# Substitutions in a minibinder against a Bremerella PEGA domain protein

The target is a PEGA domain protein from Bremerella.

Target sequence: MKTHAFSSLLVLLCLLFSGCGGNGIPRAAVQGTVTLDGKPIESGVIMFIPETVAPVALKITGGHYDSESDVNDRRGAVIGHCSVQIFANRPTGRSYTDVMTGEKMEETKQFVPAKYNERTELTAEVEAGRQTIDFHLES

Starting binder: DKIREFLISMYREAVEMGLNISYEEFLNFFKQFIKENGPPDPDSLASFREQMLEYLAERLRRRQ

The two are predicted to dock like this:
Amino acid sequence: MKTHAFSSLLVLLCLLFSGCGGNGIPRAAVQGTVTLDGKPIESGVIMFIPETVAPVALKITGGHYDSESDVNDRRGAVIGHCSVQIFANRPTGRSYTDVMTGEKMEETKQFVPAKYNERTELTAEVEAGRQTIDFHLES
Amino acid sequence: DKIREFLISMYREAVEMGLNISYEEFLNFFKQFIKENGPPDPDSLASFREQMLEYLAERLRRRQ
């Protein structure tokens, strides 16, 4: 008899998250500017991650994000304290074919320091209403 | 909270790939994928992650 407790826990956790997936939790529109060393991050993702409920991921385009113009989640970020992660990639100049889809892909490399994503030190306090939250990052 | 971190990391990768999906919709697809394919084997989480992301891409391609 083998235990697959990790797999069973994944299924159970998904069921629990269905009840806590952000339904009924107050959210607010957020928008802002994201720079690294004074330069706009032209393309990336910003994550607003509350302690116990669903995150929101917003696309950074031209150094700017705006939950109200994001097609996936116009509700915005969960009101309250959250961690913030910012990810961005830049092309390396090489291409490859994705073995799963057969599509030609550009090779990319993440360039935002880990202290702003995997080991984030960024936080935000999201308040009711529409608000601007800017992130001026330094390498 | 390793499982939450795993799900959030997978969701972030989906958004980085260009998929237009909320976290709640991602979780709904995740549950459907588990229902169709069974839970991941702990020894093959990387393969599971890749298959799940491919599944999402196929389901959402029509939206792009």

All structures and binding outcomes here are computed predictions, not measurements.

## Step 1: I8→S, Y11→D

On the binder's first helix, I8 rests against target I49 and P55, and Y11 against target A57. The pair is strongly disfavored by the calculation, and the variant cannot be placed reliably on the target. Small polar side chains probably cover this nonpolar patch poorly, though the two effects cannot be separated.

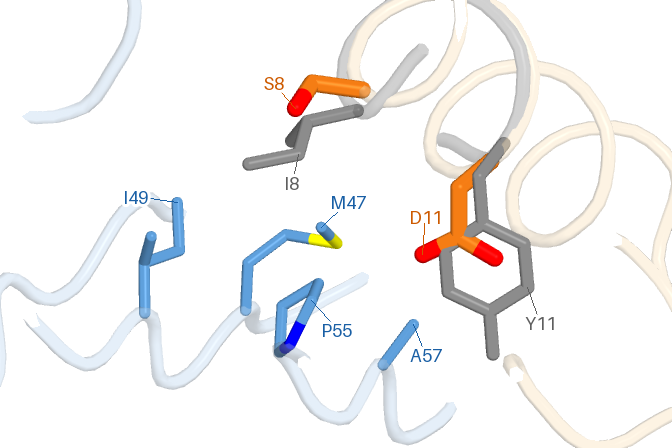
I8→S and Y11→D overlaid on the earlier pose near target M47, I49, P55 and A57, with old side chains gray, new ones orange and target residues blue. The close-ups each come from a single predicted structure, whose polar contacts are dashed; the description keeps to bonds found in a majority of the models.

## Step 2: S22→I, D41→T, E54→R

Binder loop residue S22 grazes target N72 and D73, loop residue D41 grazes target S7, and E54 in helix 3 has no lasting contact. Predicted affinity rises, making this the running best.

I22 lies against target D73 and R75, R54 brushes target M100, and T41 makes no stable contact. Binder Y11 also gains contact with target M47 and a hydrogen bond to N72. Isoleucine's larger surface may help, but no substitution is tested alone.

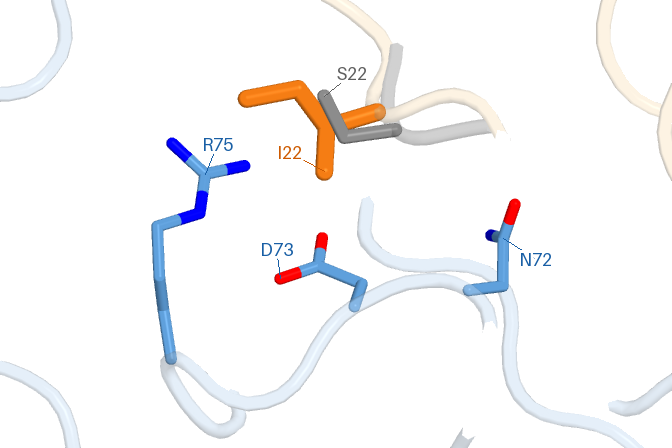
S22→I beside target N72, D73 and R75.

## Step 3: N20→D, K31→E, Q51→R

Binder loop residue N20 skims target V71 and N72, while K31 (helix 2) and Q51 (helix 3) have no steady partner. The set is predicted to be neutral and is not kept. D20 settles against target V71, possibly offsetting the loss of hydrogen bonds from binder Y11 and I21 to target N72 and of I22's contact with target R75.

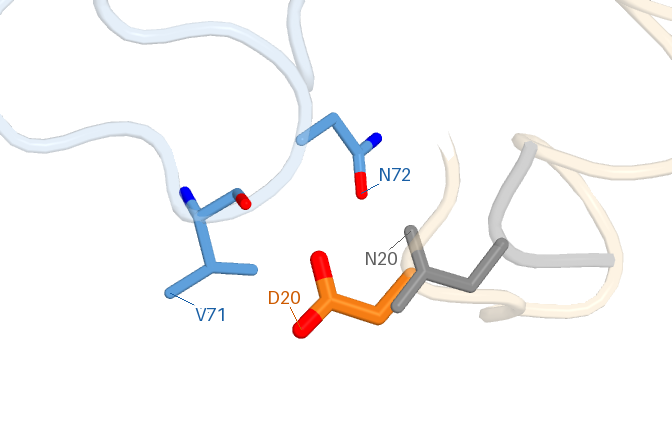
N20→D beside target V71 and N72.

## Step 4: N20→E, Y23→W

Binder N20 lightly contacts target V71 and N72, and Y23 in helix 2 sits on target A54 and P55. Predicted affinity hardly moves, so the running best stands. Both new residues keep the same partners, and binder R4 adds a hydrogen bond to the target's E51 backbone. Either aromatic ring seems to suit the alanine and proline surface.

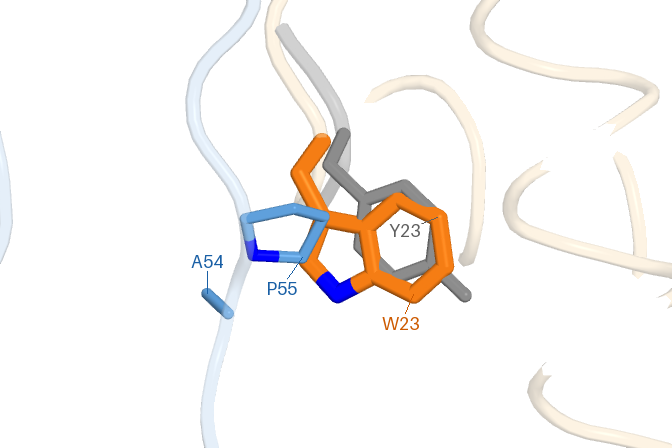
Y23→W beside target A54 and P55.

## Step 5: R4→M, R12→Q, E16→L

All three sit in binder helix 1. R4 hydrogen-bonds to the backbone of target P50 and V53 and leans on T52, R12 lies across target M47 and F87, and E16 touches target V45. Predicted affinity falls sharply, and no dependable binding mode emerges. Methionine cannot donate arginine's hydrogen bonds and glutamine offers less reach, so either could contribute.

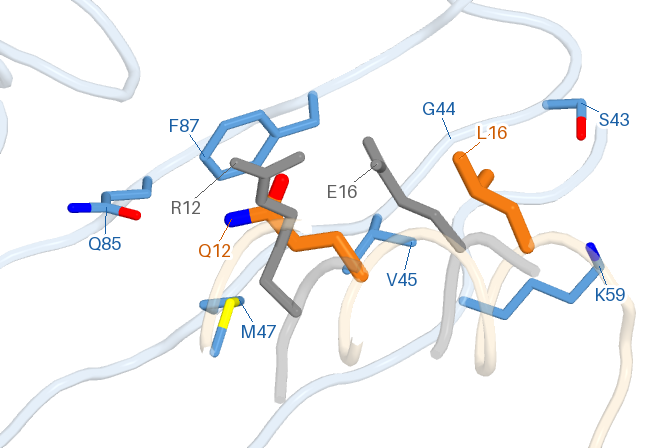
E16→L and R12→Q among target residues including V45, M47 and F87.

## Step 6: R12→D, E24→D

Binder R12 covers target M47 and F87, while E24 in helix 2 forms a salt bridge with target R75. The combination is predicted to be highly deleterious, leaving the binder's placement uncertain. Aspartate is short for both jobs: it likely puts charge near nonpolar residues at position 12 and may struggle to reach R75 from position 24.

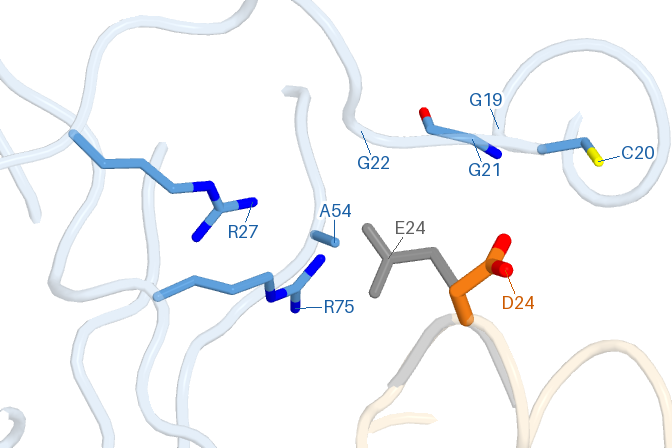
E24→D overlaid on the earlier pose near target R27, A54 and R75.

## Step 7: I3→L, R4→K

Binder I3, in helix 1, has no persistent target contact, whereas R4 bonds to the backbone of target P50 and V53 and touches T52. The calculation disfavors this pair. L3 finds no partner, K4 bonds only to the target's E51 backbone, and binder I8 loses target P55. Since the charge is preserved, arginine's branched hydrogen-bonding tip is probably what is missed.

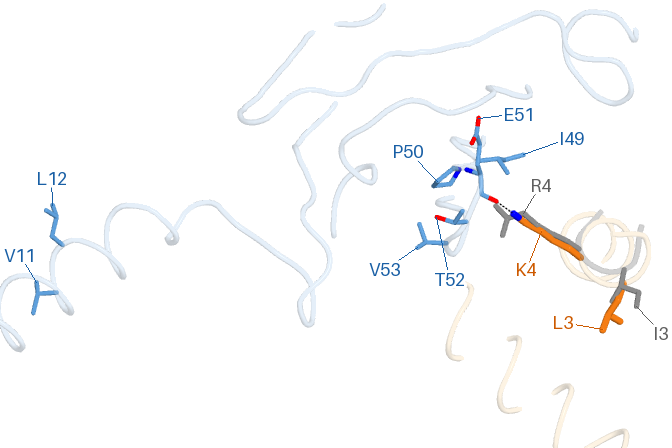
R4→K and I3→L with target residues including P50, E51, T52 and V53.

## Step 8: L19→I, E24→R

Binder loop residue L19 just reaches target N72, and E24 pairs with target R75. Predicted affinity falls. Neither new side chain holds a target contact, and despite new contacts elsewhere, binder Y11 loses its bond to target N72 and I22 leaves target R75. The likeliest cause is the charge reversal, which replaces a salt bridge with a positive group near target arginines.

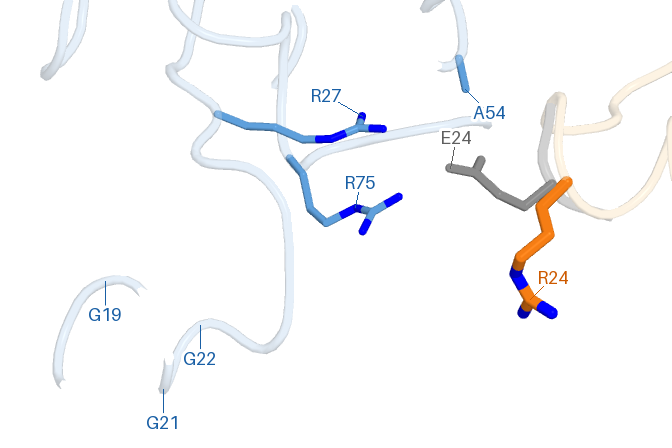
E24→R near target R27, A54 and R75.

## Step 9: V15→N, E16→Q

In binder helix 1, V15 nestles among target V45, A57, K59 and N72, and E16 touches target V45. These substitutions are strongly disfavored by the calculation. The binder shifts, with N15 meeting target V45 and F87 and Q16 meeting F87, while binder I8, Y11 and I22 lose contacts. A polar amide plausibly fits poorly in valine's largely nonpolar niche.

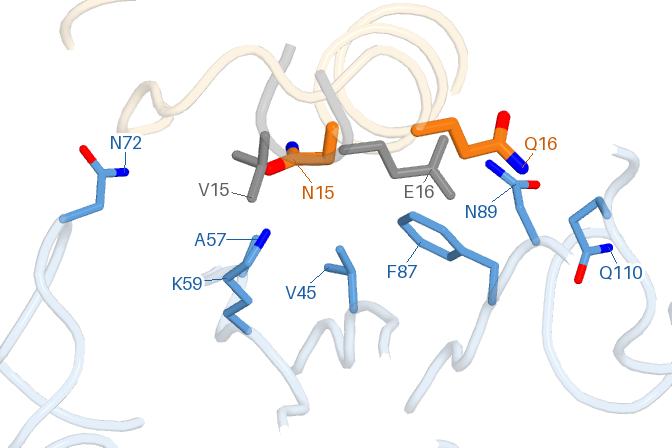
E16→Q and V15→N among target residues including V45, A57, K59 and F87.

## Step 10: L7→V, Y11→Q, F30→M

Binder Y11 contacts target M47 and A57 and hydrogen-bonds to N72. L7 (helix 1) and F30 (helix 2) have no lasting target partners. Predicted affinity drops steeply, with no trustworthy arrangement of the complex. As in step 1, losing the tyrosine ring is a suspect, although the other substitutions could disturb the binder's own core.

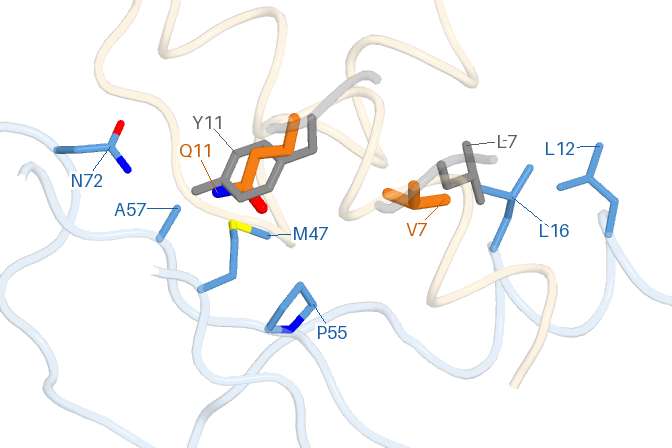
Y11→Q and L7→V overlaid on the earlier pose, with target residues including M47, P55, A57 and N72.

## Step 11: Y23→M, F30→E, K31→G

In binder helix 2, Y23 rests on target A54 and P55, while F30 and K31 make no steady target contact. The trio is predicted to be very deleterious. M23 keeps both partners and the other two gain none, so contacts do not explain the result. A charge replacing phenylalanine, plus a flexible glycine, may destabilize the fold.

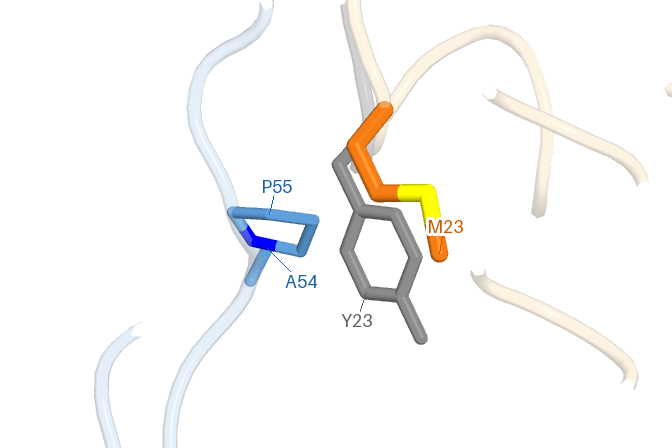
Y23→M beside target A54 and P55.

## Step 12: M17→R, L19→Y

Binder M17, at the end of helix 1, has no stable target contact, and L19 only brushes target N72. The pair is predicted to be beneficial and becomes the running best.

R17 forms a salt bridge with target D98 and touches M105, while Y19 lies against target E103 and hydrogen-bonds to it. The binder shifts, and its Y11 trades the bond to target N72 for one to the A57 backbone, also gaining P55 and V56. Both new side chains are hydrogen-bond donors, which likely suits this acidic stretch.

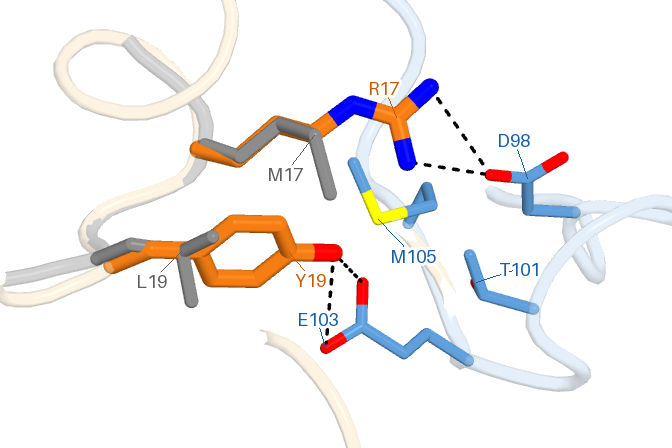
L19→Y and M17→R with target D98, T101, E103 and M105.

## Step 13: Y19→L, I22→T, R54→E

Binder Y19 bonds to target E103, I22 touches target D73, and R54 now lies along target M100 and bonds to its backbone. Predicted affinity falls.

T22 keeps D73, but L19 only skims target K59 and N72, and E54 has no partner. The binder moves, undoing Y11's recent gains and bringing its E24 near the like-charged target D73. Losing the donors at positions 19 and 54 probably weakens the hold around M100 and E103.

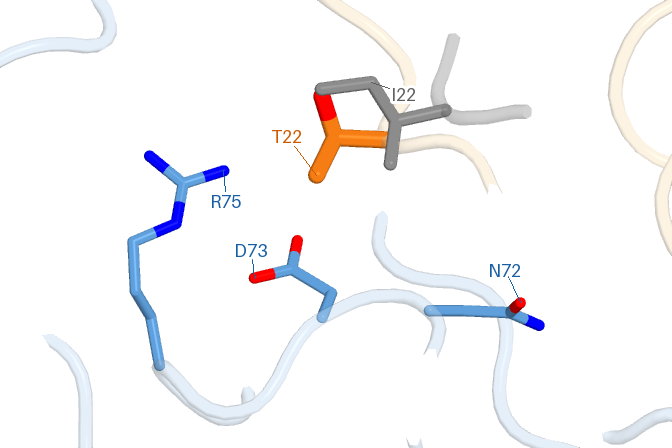
I22→T beside target N72, D73 and R75.

## Step 14: N20→E, Y23→W, F26→V

Binder N20 grazes target N72, Y23 sits on target A54 and P55, and F26 in helix 2 has no steady target contact. The calculation favors this set, and it becomes the running best.

The contacts offer little explanation: all three positions behave as before, while binder I21 loses its backbone bond to target N72 and E24 leaves target A54. A smaller residue at 26 might let the helices settle differently. However, N20→E and Y23→W were neutral in a different background in step 4, so F26→V cannot take sole credit.

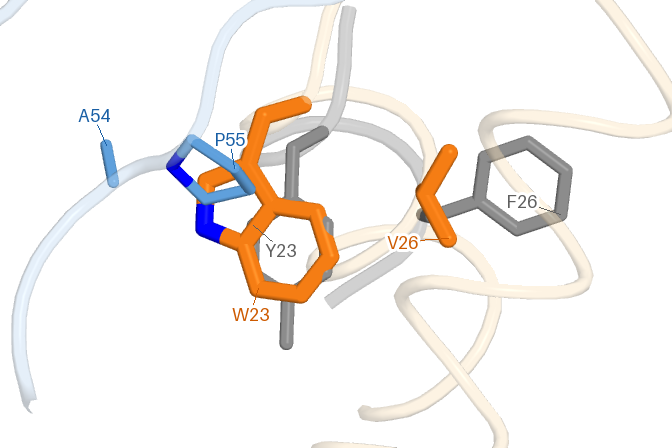
Y23→W and F26→V with target A54 and P55.

## Step 15: R12→I, R17→P, R54→T

Binder R12 spans target M47 and F87, R17 now forms salt bridges with target D98 and E103, and R54 bonds to the target's M100 backbone. Predicted affinity plunges, and the binder's position becomes unclear. None of the replacements has arginine's reach or charge, and proline may also distort the end of helix 1.

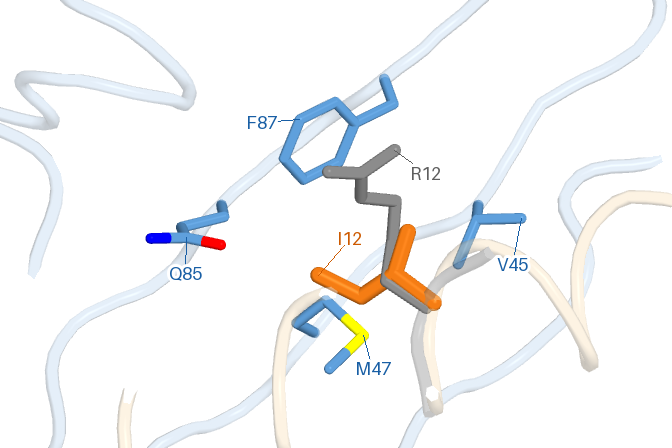
R12→I overlaid on the earlier pose near target V45, M47, Q85 and F87.

## Step 16: R4→I, R17→H, A57→R

Binder R4 bonds to the backbone of target P50, E51 and V53, R17 pairs with target D98 and E103, and the binder's A57 in helix 3 touches target T101. The calculation strongly disfavors the set and yields no reliable complex. Isoleucine cannot replace those hydrogen bonds, histidine is shorter and mostly uncharged, and arginine may crowd T101.

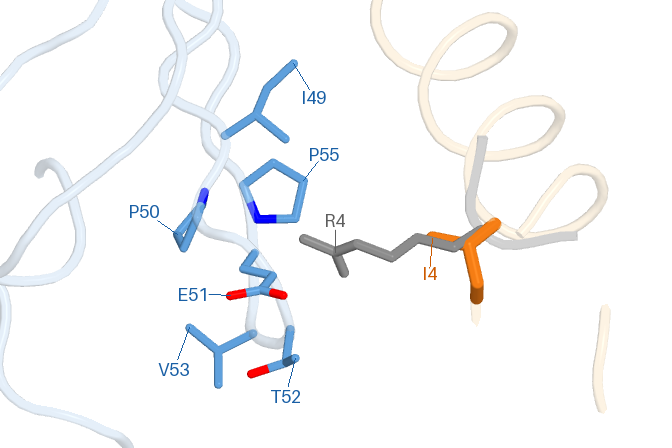
R4→I overlaid on the earlier pose near target I49 through V53 and P55.

## What the target wants from a binder

The best design comes from step 14 and carries M17→R, L19→Y, N20→E, S22→I, Y23→W, F26→V, D41→T and E54→R. Its predicted binding is far better than the starting binder's, with a confidently modelled interface.

Final binder: DKIREFLISMYREAVERGYEIIWEEVLNFFKQFIKENGPPTPDSLASFREQMLRYLAERLRRRQ

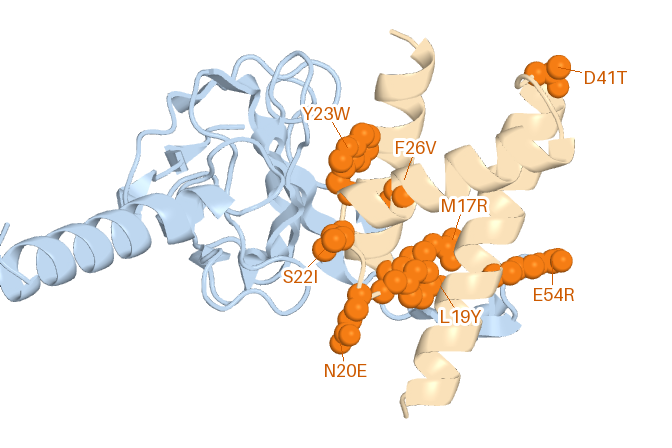
The final complex, with the target pale blue, the binder pale orange and side chains that differ from the start as orange spheres.

Because substitutions came in groups, preferences at single positions are inferences. The predictions favor a first helix that covers the target's V45, M47, I49, P55 and A57 with nonpolar I8 and V15 and aromatic Y11. Binder R12 lays its long side chain across target M47 and F87, and R4 donates hydrogen bonds to the backbone of the target's P50–V53 loop.

Around that center, they favor binder R17 and Y19 facing acidic target D98 and E103, and R54 reaching the target's M100 backbone. On the other side, binder I22 meets target D73, tyrosine or tryptophan at 23 covers target A54 and P55, and E24 pairs with target R27 and R75.

The predictions argue against small or polar replacements at binder positions 8, 11 and 15, replacing the interface arginines (even with lysine at 4), and shortening or reversing the charge of E24. Putting charge or glycine into helix 2 at positions 30 and 31 together also looks risky, even without target contacts there.